Edits to a minibinder against 3-hydroxyacyl-CoA dehydrogenase

The surface covered by the binder consisted of the edge strand of a β-sheet, a helix lying beside it, and loops toward the N-terminus of the target, 3-hydroxyacyl-CoA dehydrogenase. The starting design was a 63-residue minibinder. Every structure and binding outcome described here was predicted by computation, with no affinity measurement behind it.

Target sequence: MPRPWCTAQQDRFAGLHFFNPVPMMKLVEVIKTPMTSQKTFESLVDFCKTLGKHPVSCKDTPGFIVNRLLVPYLIEAIRLHERGDASKEDIDTAMKLGAGYPMGPFELLDYVGLDTTKFILDGWHEMDPENPLFQPSPSMNNLVAQKKLGKKTGEGFYKYK

Starting binder sequence: ETAEEWAERIVRRLLRFFSDSDNGPKHINILVEYHGGTGSITIWVDLTDDDDEDEELLILRLQ

Backbone model:
């Protein structure tokens, strides 16, 4: 969706995407449009460094870098479980031990909130309905329909208290 | 500290950073998008040299 005030100097326009918790998270995604000049990009990179942040760059595409890779990964973990190929608990353990993740994918889904992940996935599915990575998850949709949204509601893929 | 408080500090720092440059922009337009679900923030910045434009701050809350 176009930004509301794209001016005639479109080479001077870019975005800075900060992550929650914003004071603690060092990563900033610097978002370039097709018209963003190298000078503008470099100036914003320099600015991010004065904030003590670590800038990376990407194009203005849905999910930028982190969400674009992480959301499909989380949904693939759900699909592995939906097929009956492994338990949620074993998938979480395997990713923590085998790939060094701080949190397994089902733990992370419940931490983030299933409604949040569903909102993102549904938006991408609408824009690209034939993309196999963006297909809906029946398990996640069923949990959201039951208001089991994750840790914040006391239950998601796991129960909490 | 809330996302709004942090965004305000970033915007103030951004305005100071570019005002201190010898060949900095003449105007700075800012759009802040709050992503309520994730708590993340996107700050869109336009560093225009157009003398005919007024500086703007726009706030957009996305749920």
């Amino acid at each position: 969706m176009p930004r509301p005030w794209c001016t005639a100097q479109q080479d001077r326009f870019a975005g800075l995407h900060f992550f929650n918790p914003v004071p603690m998270m060092k990563l900033v995604e610097v978002i370039k449009t097709p018209m963003t000049s190298q000078k503008t990009f470099e100036s914003l990179v320099d600015f991010c460094k004065t904030l003590g942040k670590h800038p990376v760059s990407c194009k203005d595409t849905p999910g930028f870098i982190v969400n674009r890779l992480l959301v499909p990964y989380l949904i693939e973990a759900i699909r592995l479980h939906e097929r009956g190929d492994a338990s949620k608990e074993d998938i979480d353990t395997a990713m923590k031990l085998g790939a060094g993740y701080p949190m397994g994918p089902f733990e992370l889904l419940d931490y983030v909130g299933l409604d949040t992940t569903k909102f993102i996935l549904d938006g991408w599915h609408e824009m690209d309905p034939e993309n196999p990575l963006f297909q809906p998850s029946p398990s996640m949709n069923n949990l959201v329909a039951q208001k089991k949204l994750g840790k914040k509601t006391g239950e998601g893929f796991y129960k909490y208290k | 500290e809330t996302a709004e408080e942090w965004a305000e500090r970033i915007v103030r720092r951004l305005l100071r950073f570019f005002s201190d440059s010898d060949n900095g922009p003449k105007h700075i337009n800012i759009l802040v998008e709050y992503h309520g679900g994730t708590g993340s923030i996107t700050i869109w910045v336009d560093l225009t040299d157009d003398d005919d434009e007024d500086e703007e701050l726009l706030i957009l809350r996305l749920q």

The binder's second strand extended the target's sheet, with I41, I43, V45 and L47 making backbone hydrogen bonds to target F18, L16, A14 and R12, respectively. The binder's helix set I10, R13, L14 and F17 around target F47, while the binder's own F18 rested on target S43 and L44. Each mutant of the binder was built from, and compared with, the best design so far, called the baseline.

The mutant L14E/I41F came out far behind the baseline in the prediction. Binder E14 still lay against target F47, while F41 kept the backbone bond to target F18 and the contact with V22, and added packing against that F18. A charge beside an aromatic ring was a plausible cost, although the two edits were not separated here.

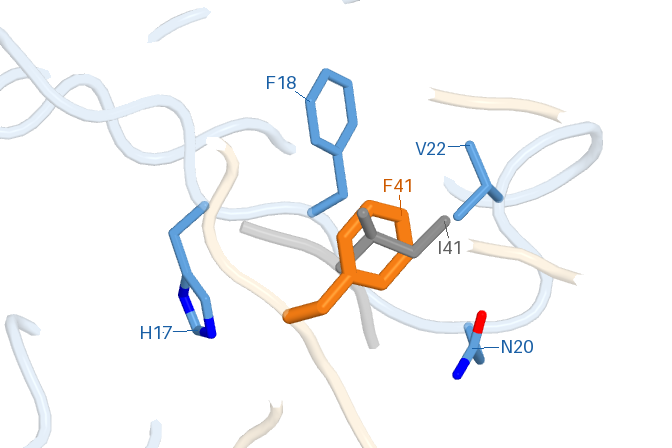
I41F beside target H17, F18, N20 and V22, with the old side chain gray, the new one orange and target residues blue. Throughout, dashed lines are the polar contacts of just the one model drawn; only those that persist from model to model count as bonds in the text.

F17I/I41L finished well behind in the prediction. Binder F17 had spanned target D46, F47 and T50, whereas the smaller isoleucine reached only F47. Binder L41 preserved the backbone bond to target F18 and the packing on V22. Reduced coverage of the target helix may have mattered, as may leucine's weaker preference for strands.

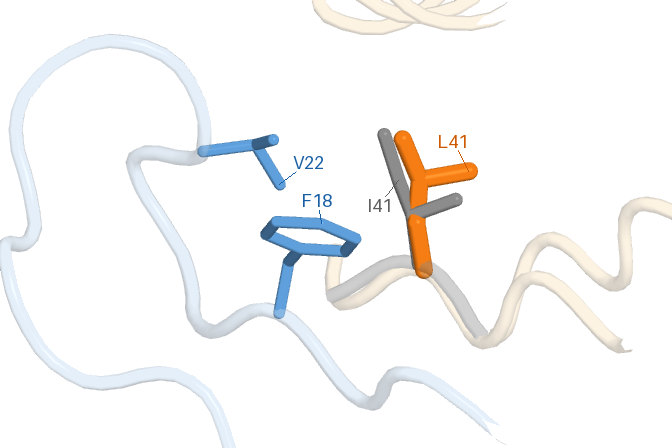
I41L with target F18 and V22.

With L14Y alone, the prediction put the mutant far behind. The binder's leucine had sat against target F47, but the tyrosine could not be placed reliably, leaving no new contacts to interpret. Its ring may have been too large for the space between the helices.

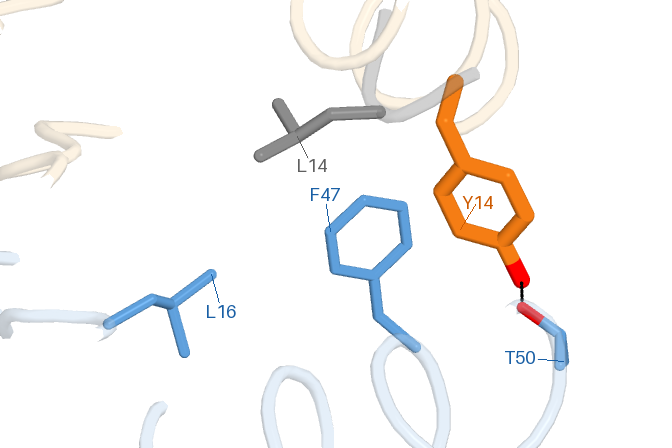
L14Y among target L16, F47 and T50.

E1L came out about level with the baseline. The binder's terminal glutamate had only grazed target P23, and leucine found no lasting partner. Hydrogen bonds from binder D46, T48 and D49 to target T7 and Q9 also disappeared, suggesting that they contributed little. The edit was not kept.

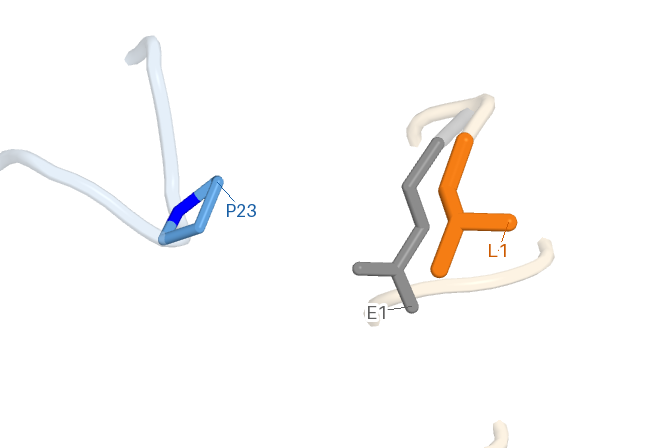
E1L and target P23.

F18Q fell behind in the prediction. The binder's phenylalanine had covered target S43 and L44, and glutamine replaced that packing with a hydrogen bond to S43. Since polar groups give up bonds to water when they pair, the new bond probably did not repay the lost nonpolar contact.

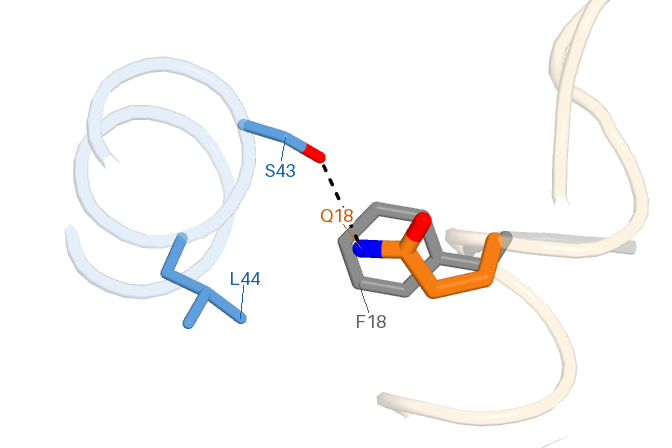
Binder edit F18Q next to target S43 and L44.

For N29K/T38E, the prediction was essentially a tie, and neither edit was carried forward. Binder K29 leaned on target W5 as the asparagine had. Binder E38 stayed on target T116 and reached I120 but lost the backbone bond to target N20, which bonded to binder G39 instead. The loop appeared able to trade one arrangement for another.

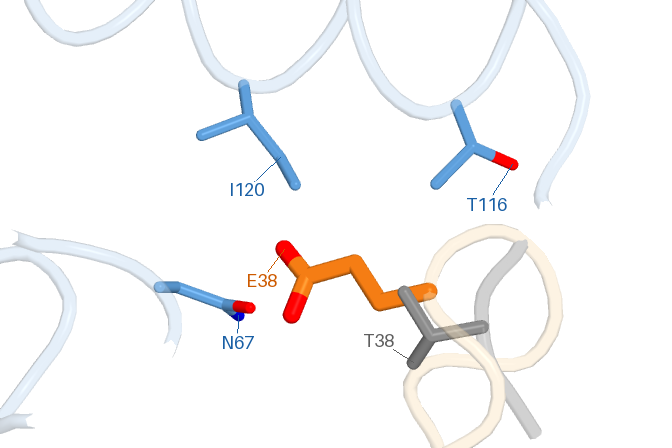
T38E with target N67, T116 and I120.

L14D landed far behind the baseline. The aspartate still touched target F47 and also reached L51, but neighboring binder R13 lost its packing on both and its hydrogen bond to the backbone of target T50. This single edit supported the idea that a carboxylate was costly to bury in this nonpolar patch, even where contact persisted.

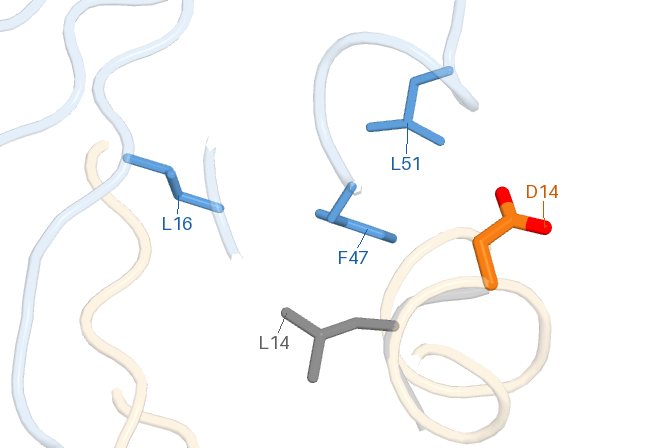
L14D beside target L16, F47 and L51.

D46L came out ahead in the prediction. The binder's aspartate had touched and hydrogen-bonded to target T7, whereas leucine settled against target W5, Q9 and F13. Hydrogen bonds from binder T48 and D49 to target Q9 were lost, while binder I10 gained contact with target L51. A nonpolar side chain against the target's aromatic rings was apparently worth more than the polar contacts given up. This mutant became the baseline.

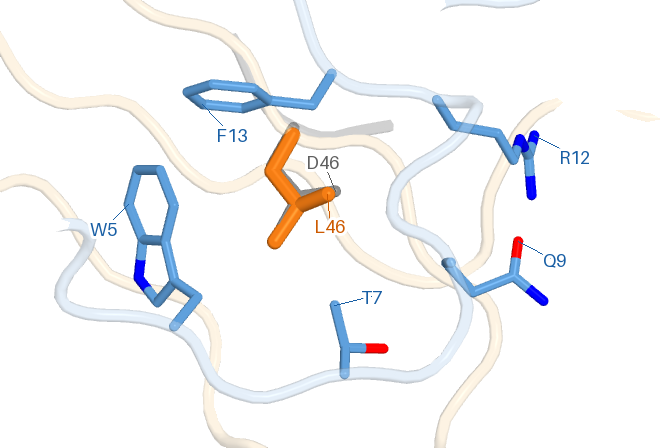
D46L among target W5, T7, Q9, R12 and F13.

L14M/E33N trailed the new baseline in the prediction. Methionine maintained the leucine's contact with target F47, while binder N33 no longer reached target M1 as the glutamate had. Either that loss or methionine's greater flexibility could have been responsible.

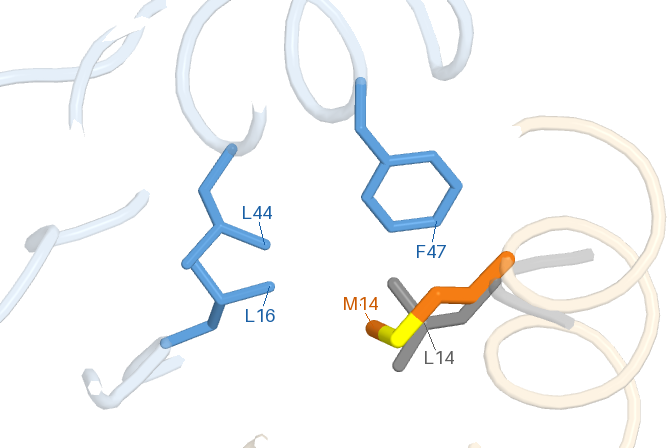
L14M with target L16, L44 and F47.

The prediction placed D49I behind the baseline. Binder D49 had formed a salt bridge with target R12. Isoleucine lay against that arginine and made a backbone hydrogen bond to target Q9, but offered no opposite charge. The loop position seemed better served by an ion pair than by nonpolar bulk.

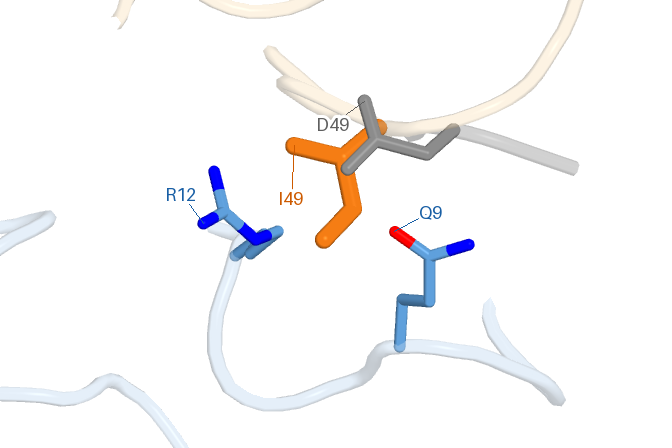
D49I near target Q9 and R12.

P25K/L47E ran about even with the baseline and was not retained. Binder P25 had scarcely met target R12, and lysine made no stable contact. Binder E47 kept both the backbone bond and the packing that leucine had made with target R12, which suggested that position 47 depended more on its backbone than on a particular side chain.

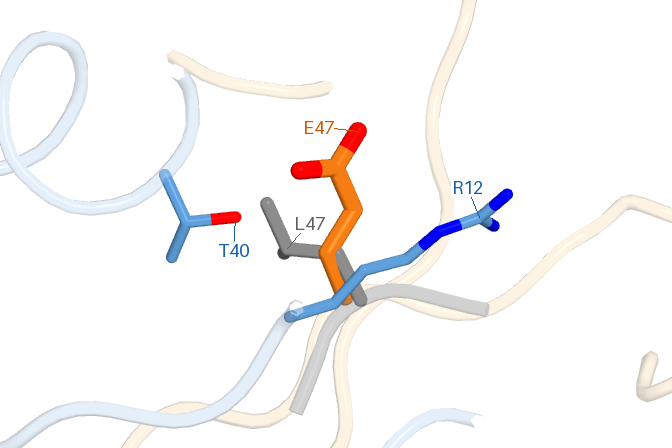
L47E with target R12 and T40.

Q63N left the prediction much as it was. The binder's terminal residue rested on target F119 with either amide side chain, so shortening it by a methylene group made no evident difference. The baseline kept glutamine.

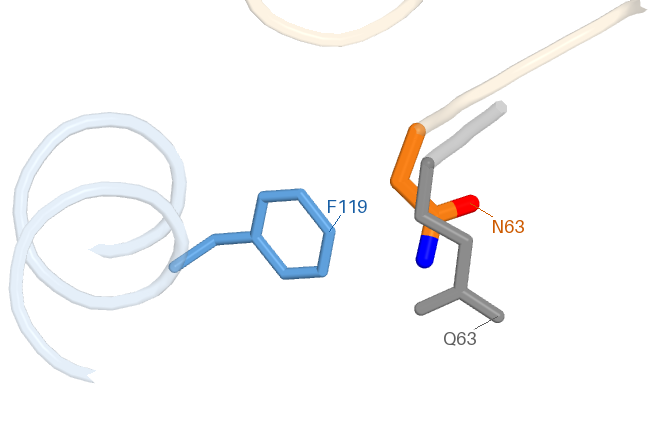
Q63N beside target F119.

V45S/D49N came out behind by a wide margin. Binder S45 retained the backbone bond to target A14, and N49 replaced the salt bridge to target R12 with a hydrogen bond. Losing that charge had already appeared costly in D49I, and serine is more polar and less strand-favoring than valine, so both edits may have contributed.

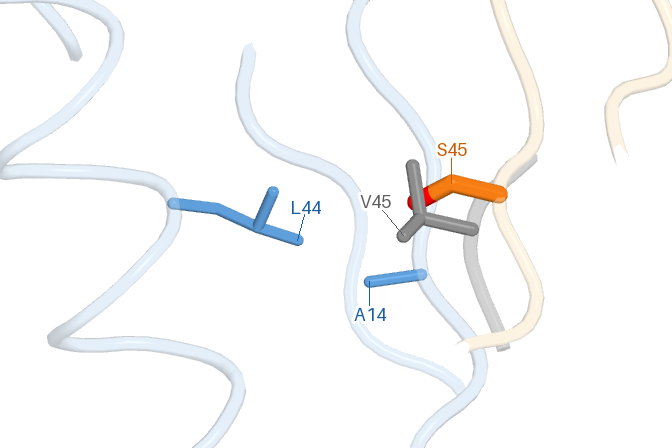
V45S with target A14 and L44.

R13P dropped far behind in the prediction. Proline still touched target F47 and L51, but the arginine's hydrogen bond to the backbone of target T50 was gone. Binder W6 also lost contact with target F18, and binder I10 with target L51. Proline lacks the amide hydrogen that a helix needs, so it may have distorted the binder's helix as well.

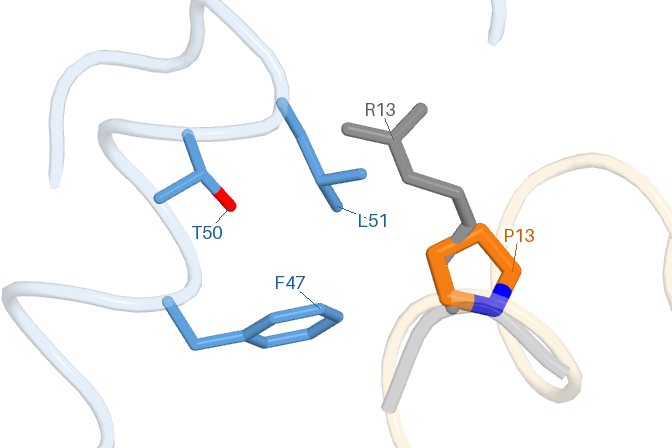
R13P against target F47, T50 and L51.

With N29F/Q63F, the mutant came out behind. Binder F29 stayed on target W5, but F63 lost the glutamine's contact with target F119. Packing of binder W6 on target F18 and binder I10 on target L51 also disappeared. The added rings found no new partners, although the setback could not be assigned to either edit alone.

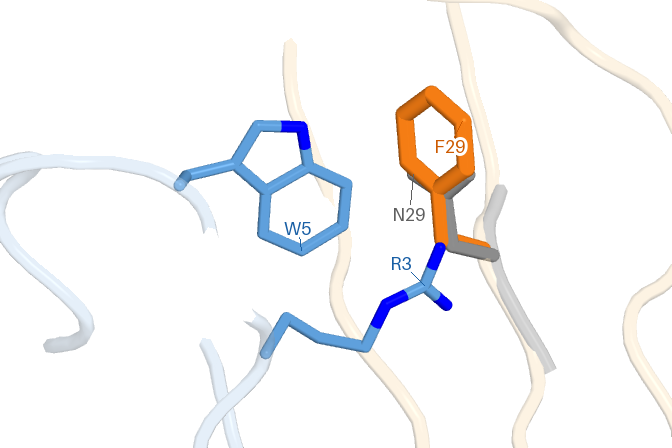
N29F near target R3 and W5.

I41N ended a long way behind the baseline in the prediction. The backbone bond to target F18 survived, and the small contact changes elsewhere did not explain so large an effect. Replacing a nonpolar, β-branched residue with asparagine may have destabilized the binder's pairing strand.

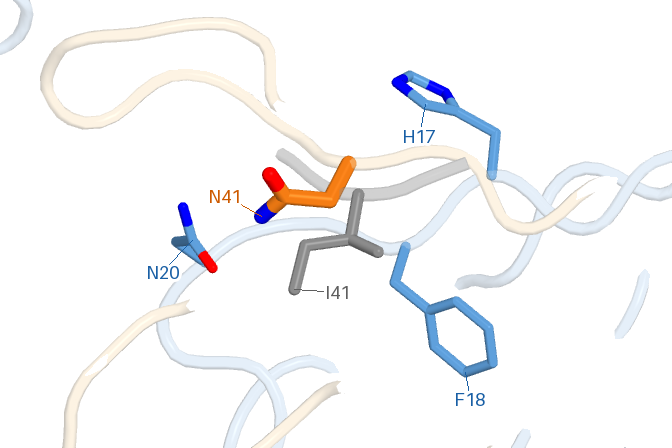
I41N with target H17, F18 and N20.

S40A/V45I moved ahead of the baseline in the prediction. Binder I45 kept the backbone bond to target A14 and added packing against target L16 and L44. Alanine gave up the serine's hydrogen bond to target H17 and only brushed the target, while binder T42 took up a bond to that histidine. Binder W44 also reached target F64, and binder F17 exchanged target T50 for S43. Isoleucine plausibly filled nonpolar space between the target's strand and helix, but neither edit was tested alone. Both were carried forward.

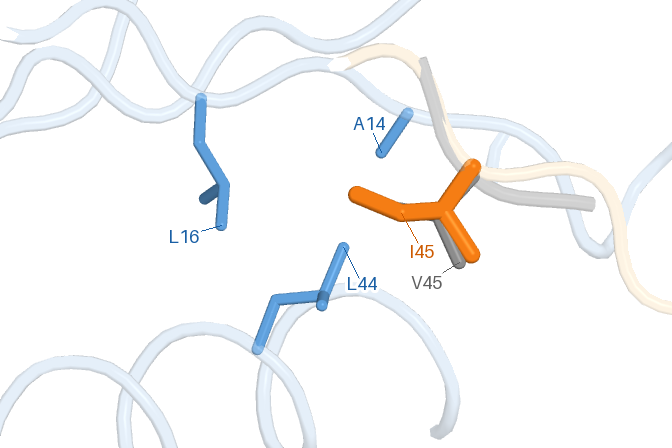
V45I among target A14, L16 and L44.

The best design overall was S40A/V45I/D46L, which came out far ahead of the starting design in the prediction and had a confidently modelled interface.

Final binder sequence: ETAEEWAERIVRRLLRFFSDSDNGPKHINILVEYHGGTGAITIWILLTDDDDEDEELLILRLQ

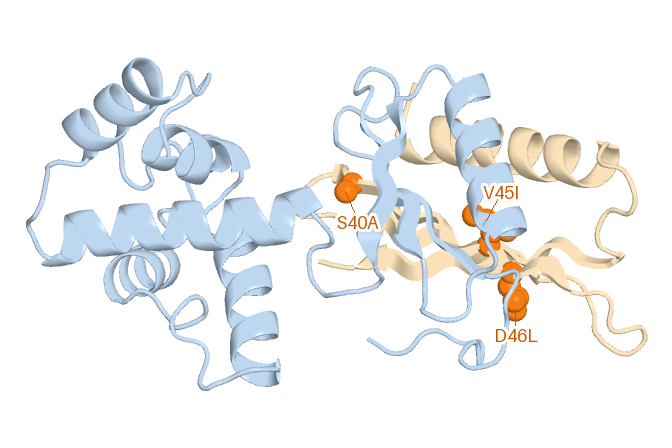
The whole final complex, with the target pale blue, the binder pale orange and side chains that differ from the start as orange spheres.

Against this target, the predictions favored a strand that paired with the exposed sheet edge through the backbone of binder positions 41, 43, 45 and 47, with W44 spread over target F13, A14 and G15. Along that strand they favored isoleucine at 41, leucine at 46 against target W5 and F13, and isoleucine at 45 in combination with alanine at 40. Just beyond it, they preferred aspartate at 49, opposite target R12. On the binder's helix, the favored set was R13, L14, F17 and F18, covering target F47 and its neighbors, with the arginine also bonding to the target's backbone.

The changes to avoid, by these predictions, were an acid or a bulky ring at binder position 14, proline at 13, polar replacements at 18 and 41 and possibly 45, and loss of the charge at 49. Single edits at the binder's termini made little difference. Added hydrophobicity was not enough in itself, and appeared to help predicted binding where a well-sized side chain reached nonpolar target surface while the strand pairing stayed intact.